# Nanobody side chains at the surface of a putative transcriptional regulator

The target is a putative transcriptional regulator from Oxalobacteraceae.

Target sequence: MKPMKFGIATVAEQRARSLAIAAGARQRMPGEPDVWFPSISALASVLSDENMALLRCIREAKPESMKELARLAGKQESNVSRSLHTMQEYGLVRLVKTGRTVKPEVAVSEVTLSLPC

Starting nanobody, numbered sequentially along the chain: QVQLQESGGGLVQAGGSLRLSCATSTHLSSLLLVAWFRQAPGKEREFVAVLLLSDGRTDYANSVKNRFTISRDNAKNTVYLQMNSLKPEDTAVYYCAAIRKLRFGAFLPGGFNWGQGTQVTVSS

Here is the predicted structure of the unmutated complex.
């Protein structure tokens, strides 16, 4: 497991950063965020109370499948699956195939947020 | 992962035109940007053009400004590079690259997906 850093940057700032990276003259500095969200609202859609509860459940109960996680969380499996795939997209969760089942695992030790104030 | 396939390269005389295509494995609406780069033998890869898919803004390297045009066809999930008034110094392997938009609009820095490249050769 590894730590992860999130940041907030406007669409315009991210475009400028992306153009610099695309131009090959980019310098991604050590300690920069791993993920940049356009707003706090967007970040909160990923780090929602619901998703944080799922992460805690995975860490504590170590379910062997998405079906077991859904049962423990009191949620429909389809909704849990959607949440987990979103969180995997962001590197918060790893979905490991074991035969015919998929085991969710927490992929991060901590998440920090870098906000310009 | 987004897969990118370039096509349309070839040999052309100076002053001629060529249109490169970059077919993507996903809808263009799922991408943040698509860019073209080129690399001549013995040189570093250099930026050519970029299309920001959310608002359609474009930008170009000075060396190709007013000669090259980047565009898109959403129905075909394809981005184009129209290259006019070609010069021998435009000879290079041309690569397309894309950054995928994540759910809720976030970015992964360095999350470029690259095509395999297509050769453009401009004879004098």

All structures and binding effects here were computed, and none of these binders was made or assayed.

## CDR3 and the target's helices

The first variant combined F104->E, F107->V and F112->T in CDR3, and predicted affinity fell sharply. In the parent sequence, F104 had rested against target A42, S45, V46 and T86, F107 against Q14, and F112 against A22. The variant could not be placed reliably on the target. Losing three aromatic rings, one to a charged group, probably removed too much nonpolar contact.

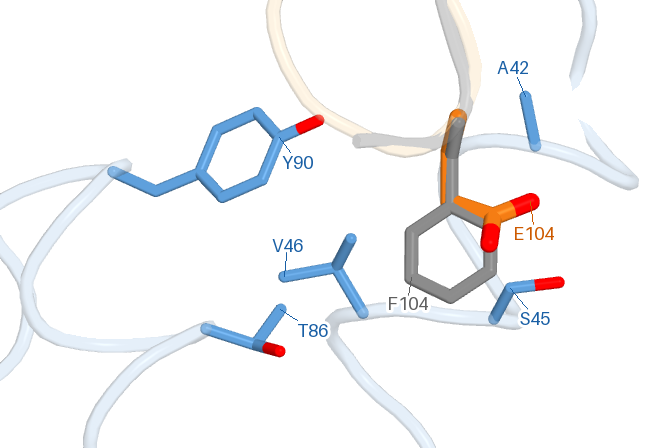
F104->E beside target A42, S45, V46, T86 and Y90, with the old side chain gray, the new one orange and target residues blue. The close-ups each come from a single predicted structure, whose polar contacts are dashed; the discussion ignores those that don't recur across predictions.

With D55->P in CDR2 and R103->M and F104->L in CDR3, predicted binding was reduced. Methionine could not reproduce the side-chain hydrogen bond from R103 to target T86, and leucine offered less surface than phenylalanine; D55 had only grazed target R15. These remained possible causes, since the modelled pose was uncertain.

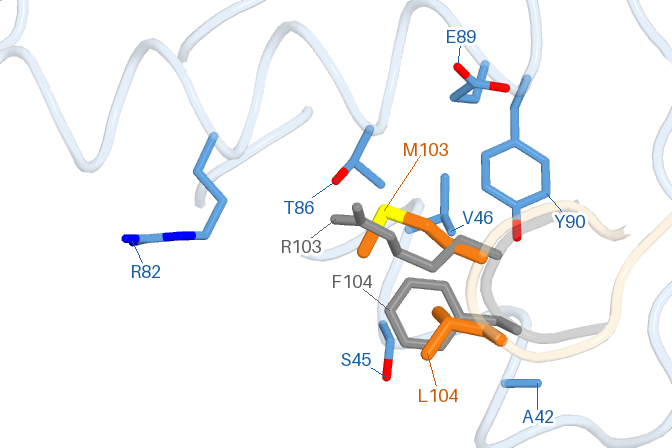
F104->L and R103->M near target A42, S45, V46, T86, E89 and Y90.

Swapping L33->V in CDR1 and R100->L in CDR3 lowered predicted affinity. L33 had no consistent partner, whereas R100 had formed a salt bridge with target E89, which leucine cannot do. That loss was the likelier cause, though no dependable pose emerged to confirm it.

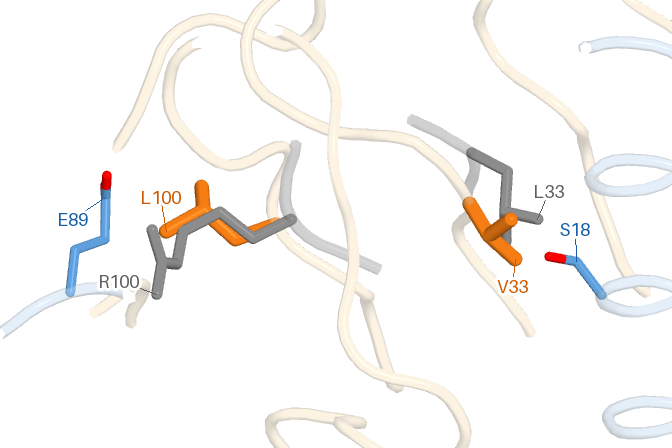
L33->V and R100->L with target S18 and E89.

## The strand at W36 and its neighbors

The next variant carried L52->S in CDR2 with R103->P and P109->K in CDR3. Predicted binding was improved. Proline lacks an amide hydrogen, and replacing it at 109 allowed a main-chain hydrogen bond with target D34; the lysine also formed a salt bridge with D34 and a backbone hydrogen bond to R28. P103 retained contact with target T86 and a backbone bond to Y90, while S52 only brushed R15. All three swaps entered the parent sequence.

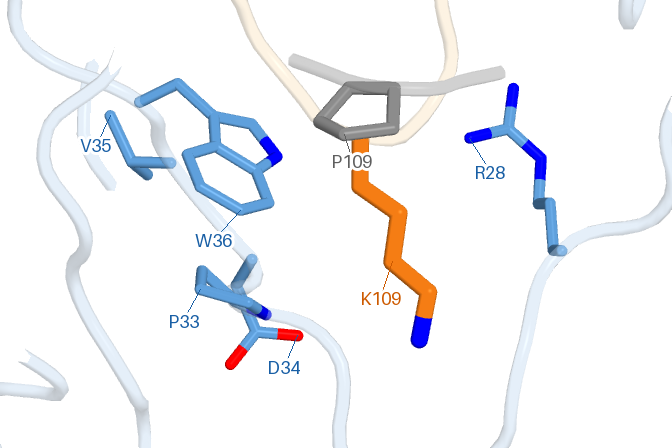
P109->K among target R28, P33, D34, V35 and W36.

When A106->M and F107->Y were introduced, predicted affinity fell. A106 had nestled against target F37 and Y90, but methionine lay against Q14 instead. Y107 lost the contacts phenylalanine had made with target V11, Q14 and R15, along with the main-chain bond to W36. The extra bulk may have pushed the loop off the strand.

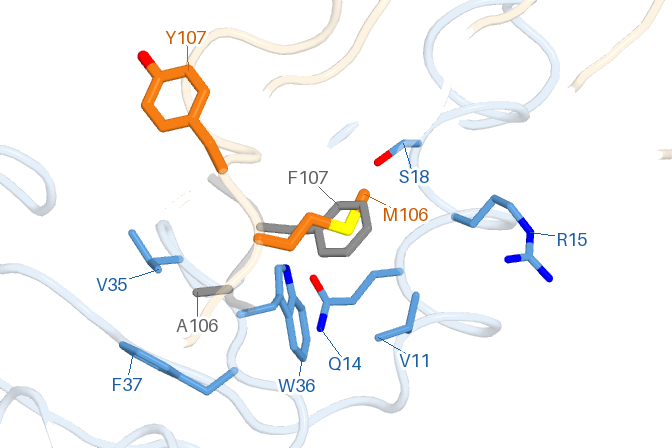
F107->Y and A106->M near target V11, Q14, R15, W36 and F37.

Pairing L32->F in CDR1 with K109->S raised predicted affinity. F32 reached target V11, where leucine had made no lasting contact. Serine gave up the salt bridge to target D34 but kept the main-chain bond and hydrogen-bonded to R28, suggesting that position 109 did not need a positive charge. Both swaps were carried forward.

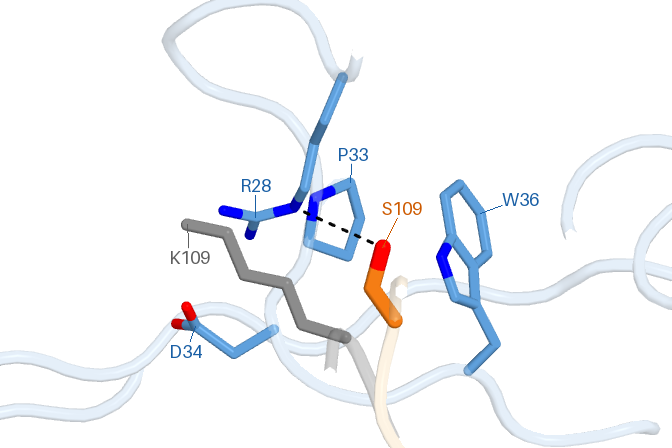
K109->S beside target R28, P33, D34 and W36.

For F32->P with F107->Y, predicted binding was reduced. Proline lost the contact with target V11. This time Y107 kept the bond to target W36 and touched V11 and Q14, so the missing ring at 32 was a plausible cause, although binder L102 also left target E89.

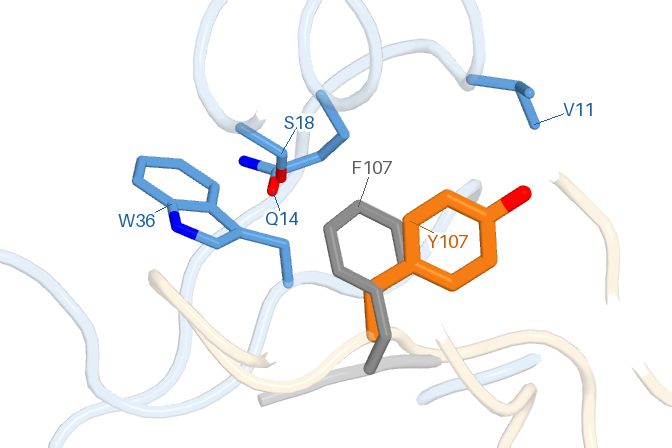
F107->Y with target V11, Q14, S18 and W36.

A106->I and L108->T together brought predicted affinity down. L108 had hardly engaged the target, and threonine added hydrogen bonds to R28, D34 and W36. Yet I106 left target F37 and Y90 and took over the main-chain bond to W36 from binder F107. The loop appeared to have slipped along the strand, and its new bonds evidently did not compensate.

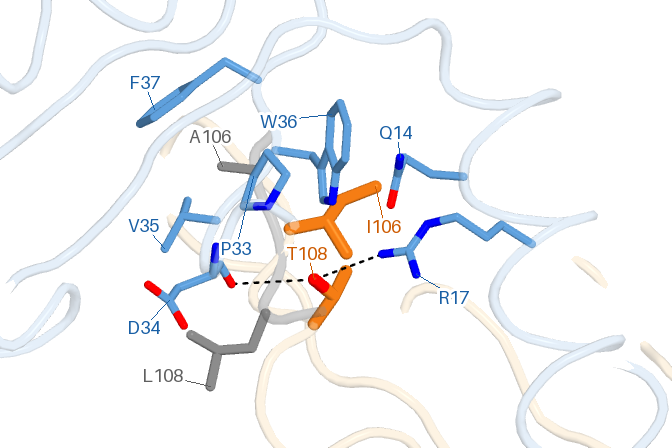
L108->T and A106->I near target Q14, D34, V35, W36 and F37.

The variant with I99->L and A106->D also had lower predicted affinity. Position 99 skimmed target S18 either way, but D106 found no stable partner, and binder F107 lost its hold on target W36. All three replacements of A106 had abandoned target F37 and Y90, suggesting that this spot suited a small nonpolar side chain.

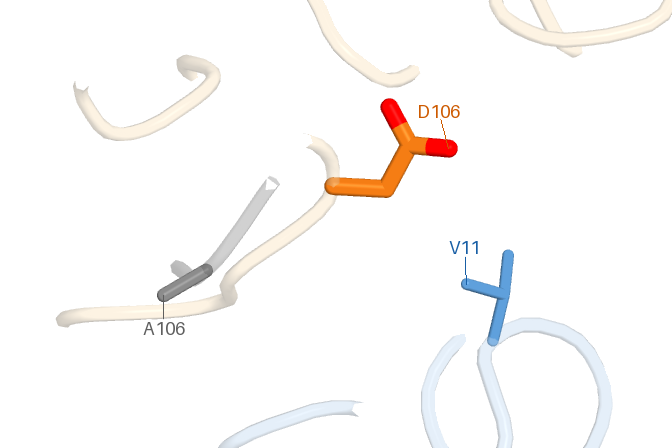
A106->D with target V11, the old binder superimposed on the new pose.

## The patch around A42, S45 and V46

After F104->Y and G105->R, predicted binding was reduced. Tyrosine still covered target A42, S45 and V46 but lost T86, while arginine leaned on P38, which glycine had scarcely reached. These modest changes did not clearly explain the result.

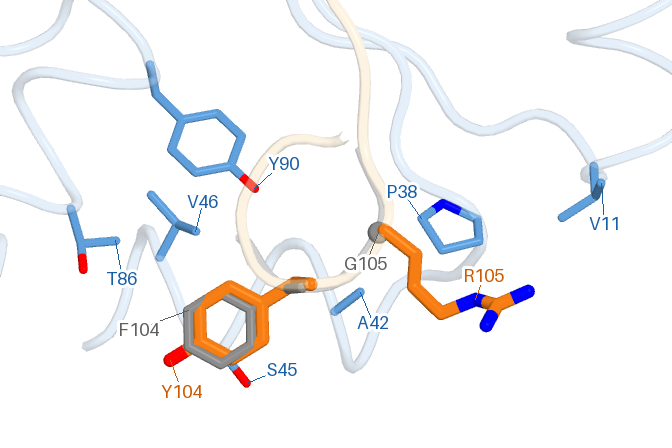
F104->Y and G105->R near target P38, A42, S45, V46 and T86.

Combining R57->G in CDR2 with F104->M and L108->D made predicted affinity fall steeply. Glycine removed a positive charge near target R15, which should have eased repulsion. However, methionine retained only S45 of the target patch beneath F104, and D108 sat near the likewise negative target D34. Lost packing and new repulsion could both have contributed.

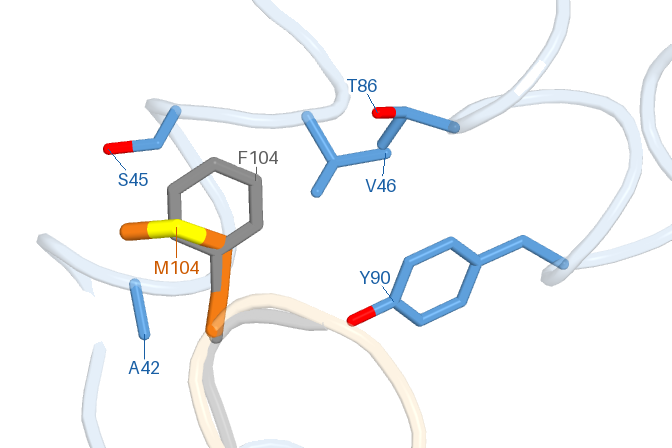
F104->M beside target A42, S45, V46, T86 and Y90.

L102->I, F104->N and G105->F gave a variant with weaker predicted binding. I102 kept target Y90 but lost E89, and F105 met P38. Asparagine traded the broad contact of F104 for a hydrogen bond to target S45, probably a poor exchange on a surface that includes alanine and valine.

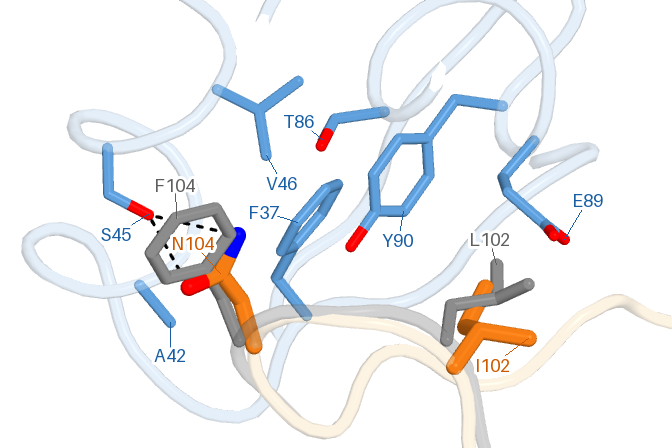
F104->N and L102->I near target A42, S45, V46, E89 and Y90.

## The helix from R15 to A22

With S52->T and F112->W, predicted binding was essentially unchanged. Threonine preserved the hydrogen bond that S52 by then made to target R15. Tryptophan covered target S18, L19 and A22 as phenylalanine had, adding a bond to the S18 backbone. Both swaps seemed tolerated, but the parent sequence stayed as it was.

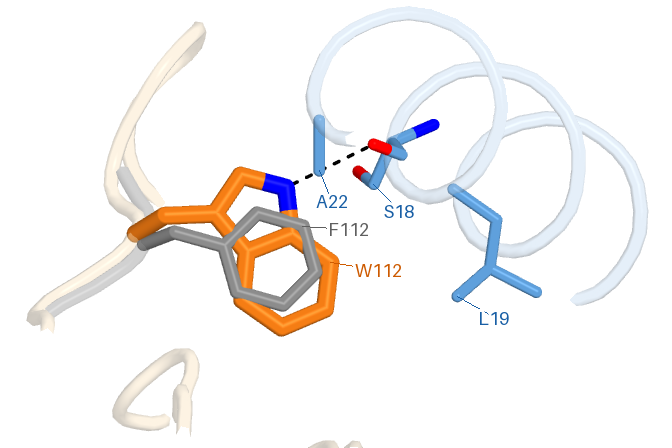
F112->W against target S18, L19 and A22.

The pair S52->D and F112->Y lowered predicted affinity. D52 formed a salt bridge with target R15, but Y112 lost contact with L19. An exposed salt bridge often gains little because both charges must shed water, and it may not have repaid the lost hydrophobic contact.

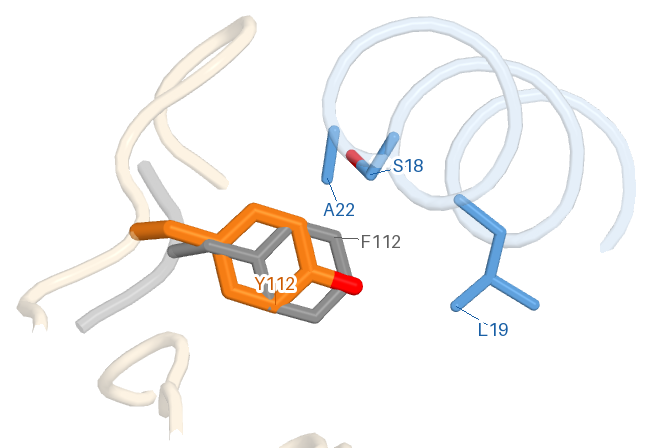
F112->Y with target S18, L19 and A22.

## The surface near Q14, R15 and E89

F107->T and L108->R were tried together, and predicted affinity rose sharply. Threonine replaced the ring's contact with target Q14 by a hydrogen bond and preserved the main-chain bond to W36. Where leucine had only grazed target D34 and V35, arginine reached the backbone of E89 and hydrogen-bonded to it. Either new polar link could have driven the gain, and both swaps joined the parent sequence.

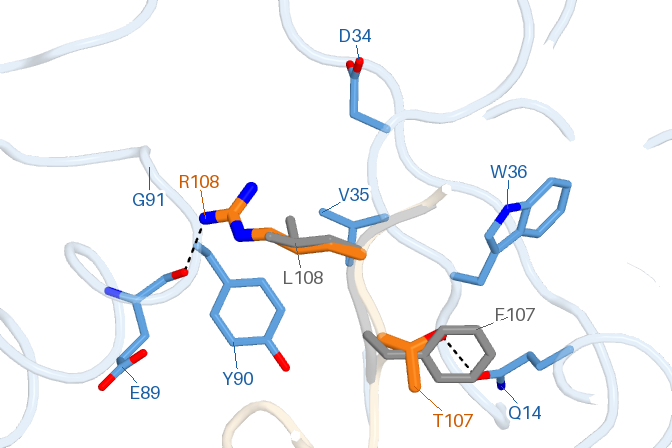
F107->T and L108->R among target Q14, D34, V35, W36 and E89.

On making L33->A and G105->A, predicted binding was reduced. L33 had come to lie against target R15, and alanine was apparently too short to do so. Position 105 remained at the fringe of target Q14 and P38, while binder S109 lost its hydrogen bond to target R28.

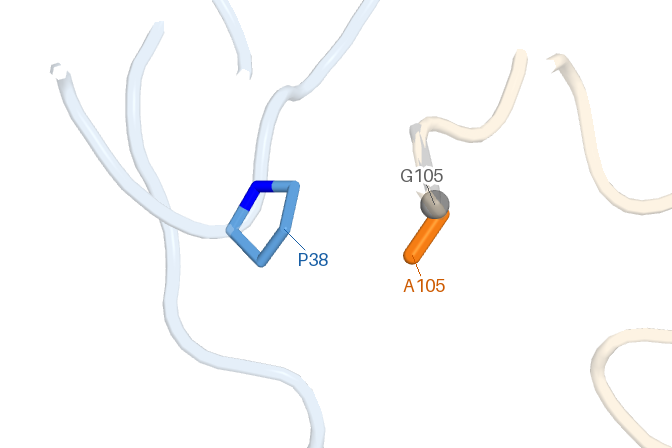
G105->A beside target P38.

With F32->L and L33->I, predicted affinity fell. L32 kept target V11 and R15 but lost Q14, and I33 added contact with L19. Binder S52 and D55 lost their hydrogen bond and salt bridge to target R15, suggesting that the shape of CDR1 helped position this arginine for CDR2.

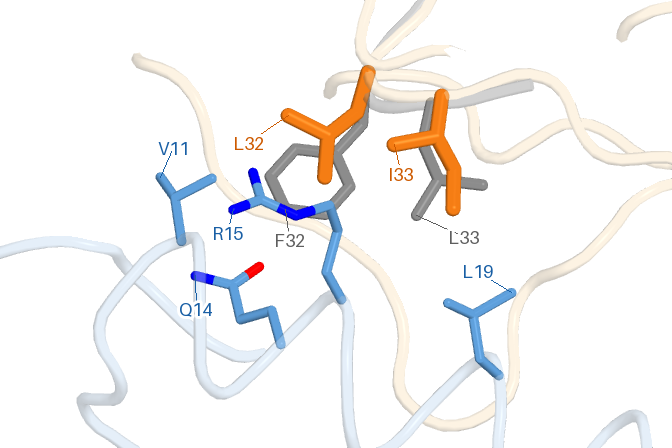
F32->L and L33->I near target V11, Q14, R15 and L19.

## What the predictions favor

The best design carried L32->F, L52->S, R103->P, F107->T, L108->R and P109->S. Its predicted binding was greatly improved over the start, and its interface was modelled with confidence.

Final sequence: QVQLQESGGGLVQAGGSLRLSCATSTHLSSLFLVAWFRQAPGKEREFVAVLSLSDGRTDYANSVKNRFTISRDNAKNTVYLQMNSLKPEDTAVYYCAAIRKLPFGATRSGGFNWGQGTQVTVSS

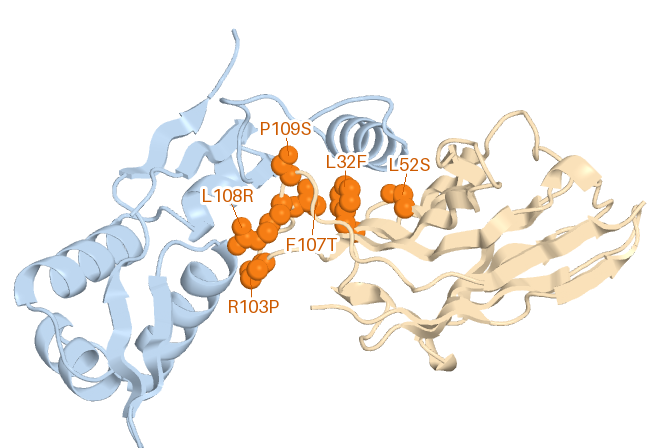
The final complex, with the target pale blue, the binder pale orange and the changed side chains as orange spheres.

Because swaps always came in groups, the preference at each position is an inference. In CDR3, the predictions favored phenylalanine at 104 over target A42, S45 and V46, and alanine at 106 against target F37 and Y90, with glycine between them and L102 and P103 beside target E89 and Y90. They favored main-chain bonds from 107 and 109 to target W36 and D34, with small hydroxyl side chains reaching Q14 and R28. Arginines at 100 and 108 engaged the side chain and backbone of target E89, respectively.

Along the helix from target V11 to A22, the predictions favored phenylalanine at 32, leucine at 33, serine or threonine at 52 and D55, all around R15. Phenylalanine or tryptophan at 112, with framework F37, F47 and V50, covered target L19.

The swaps to avoid were those that replaced F104, enlarged or charged position 106, put tyrosine at 107 or 112, or removed the charge at 100. Added hydrogen bonds and salt bridges did not raise predicted affinity when they came at the expense of the nonpolar contacts made by 104, 106 or 112.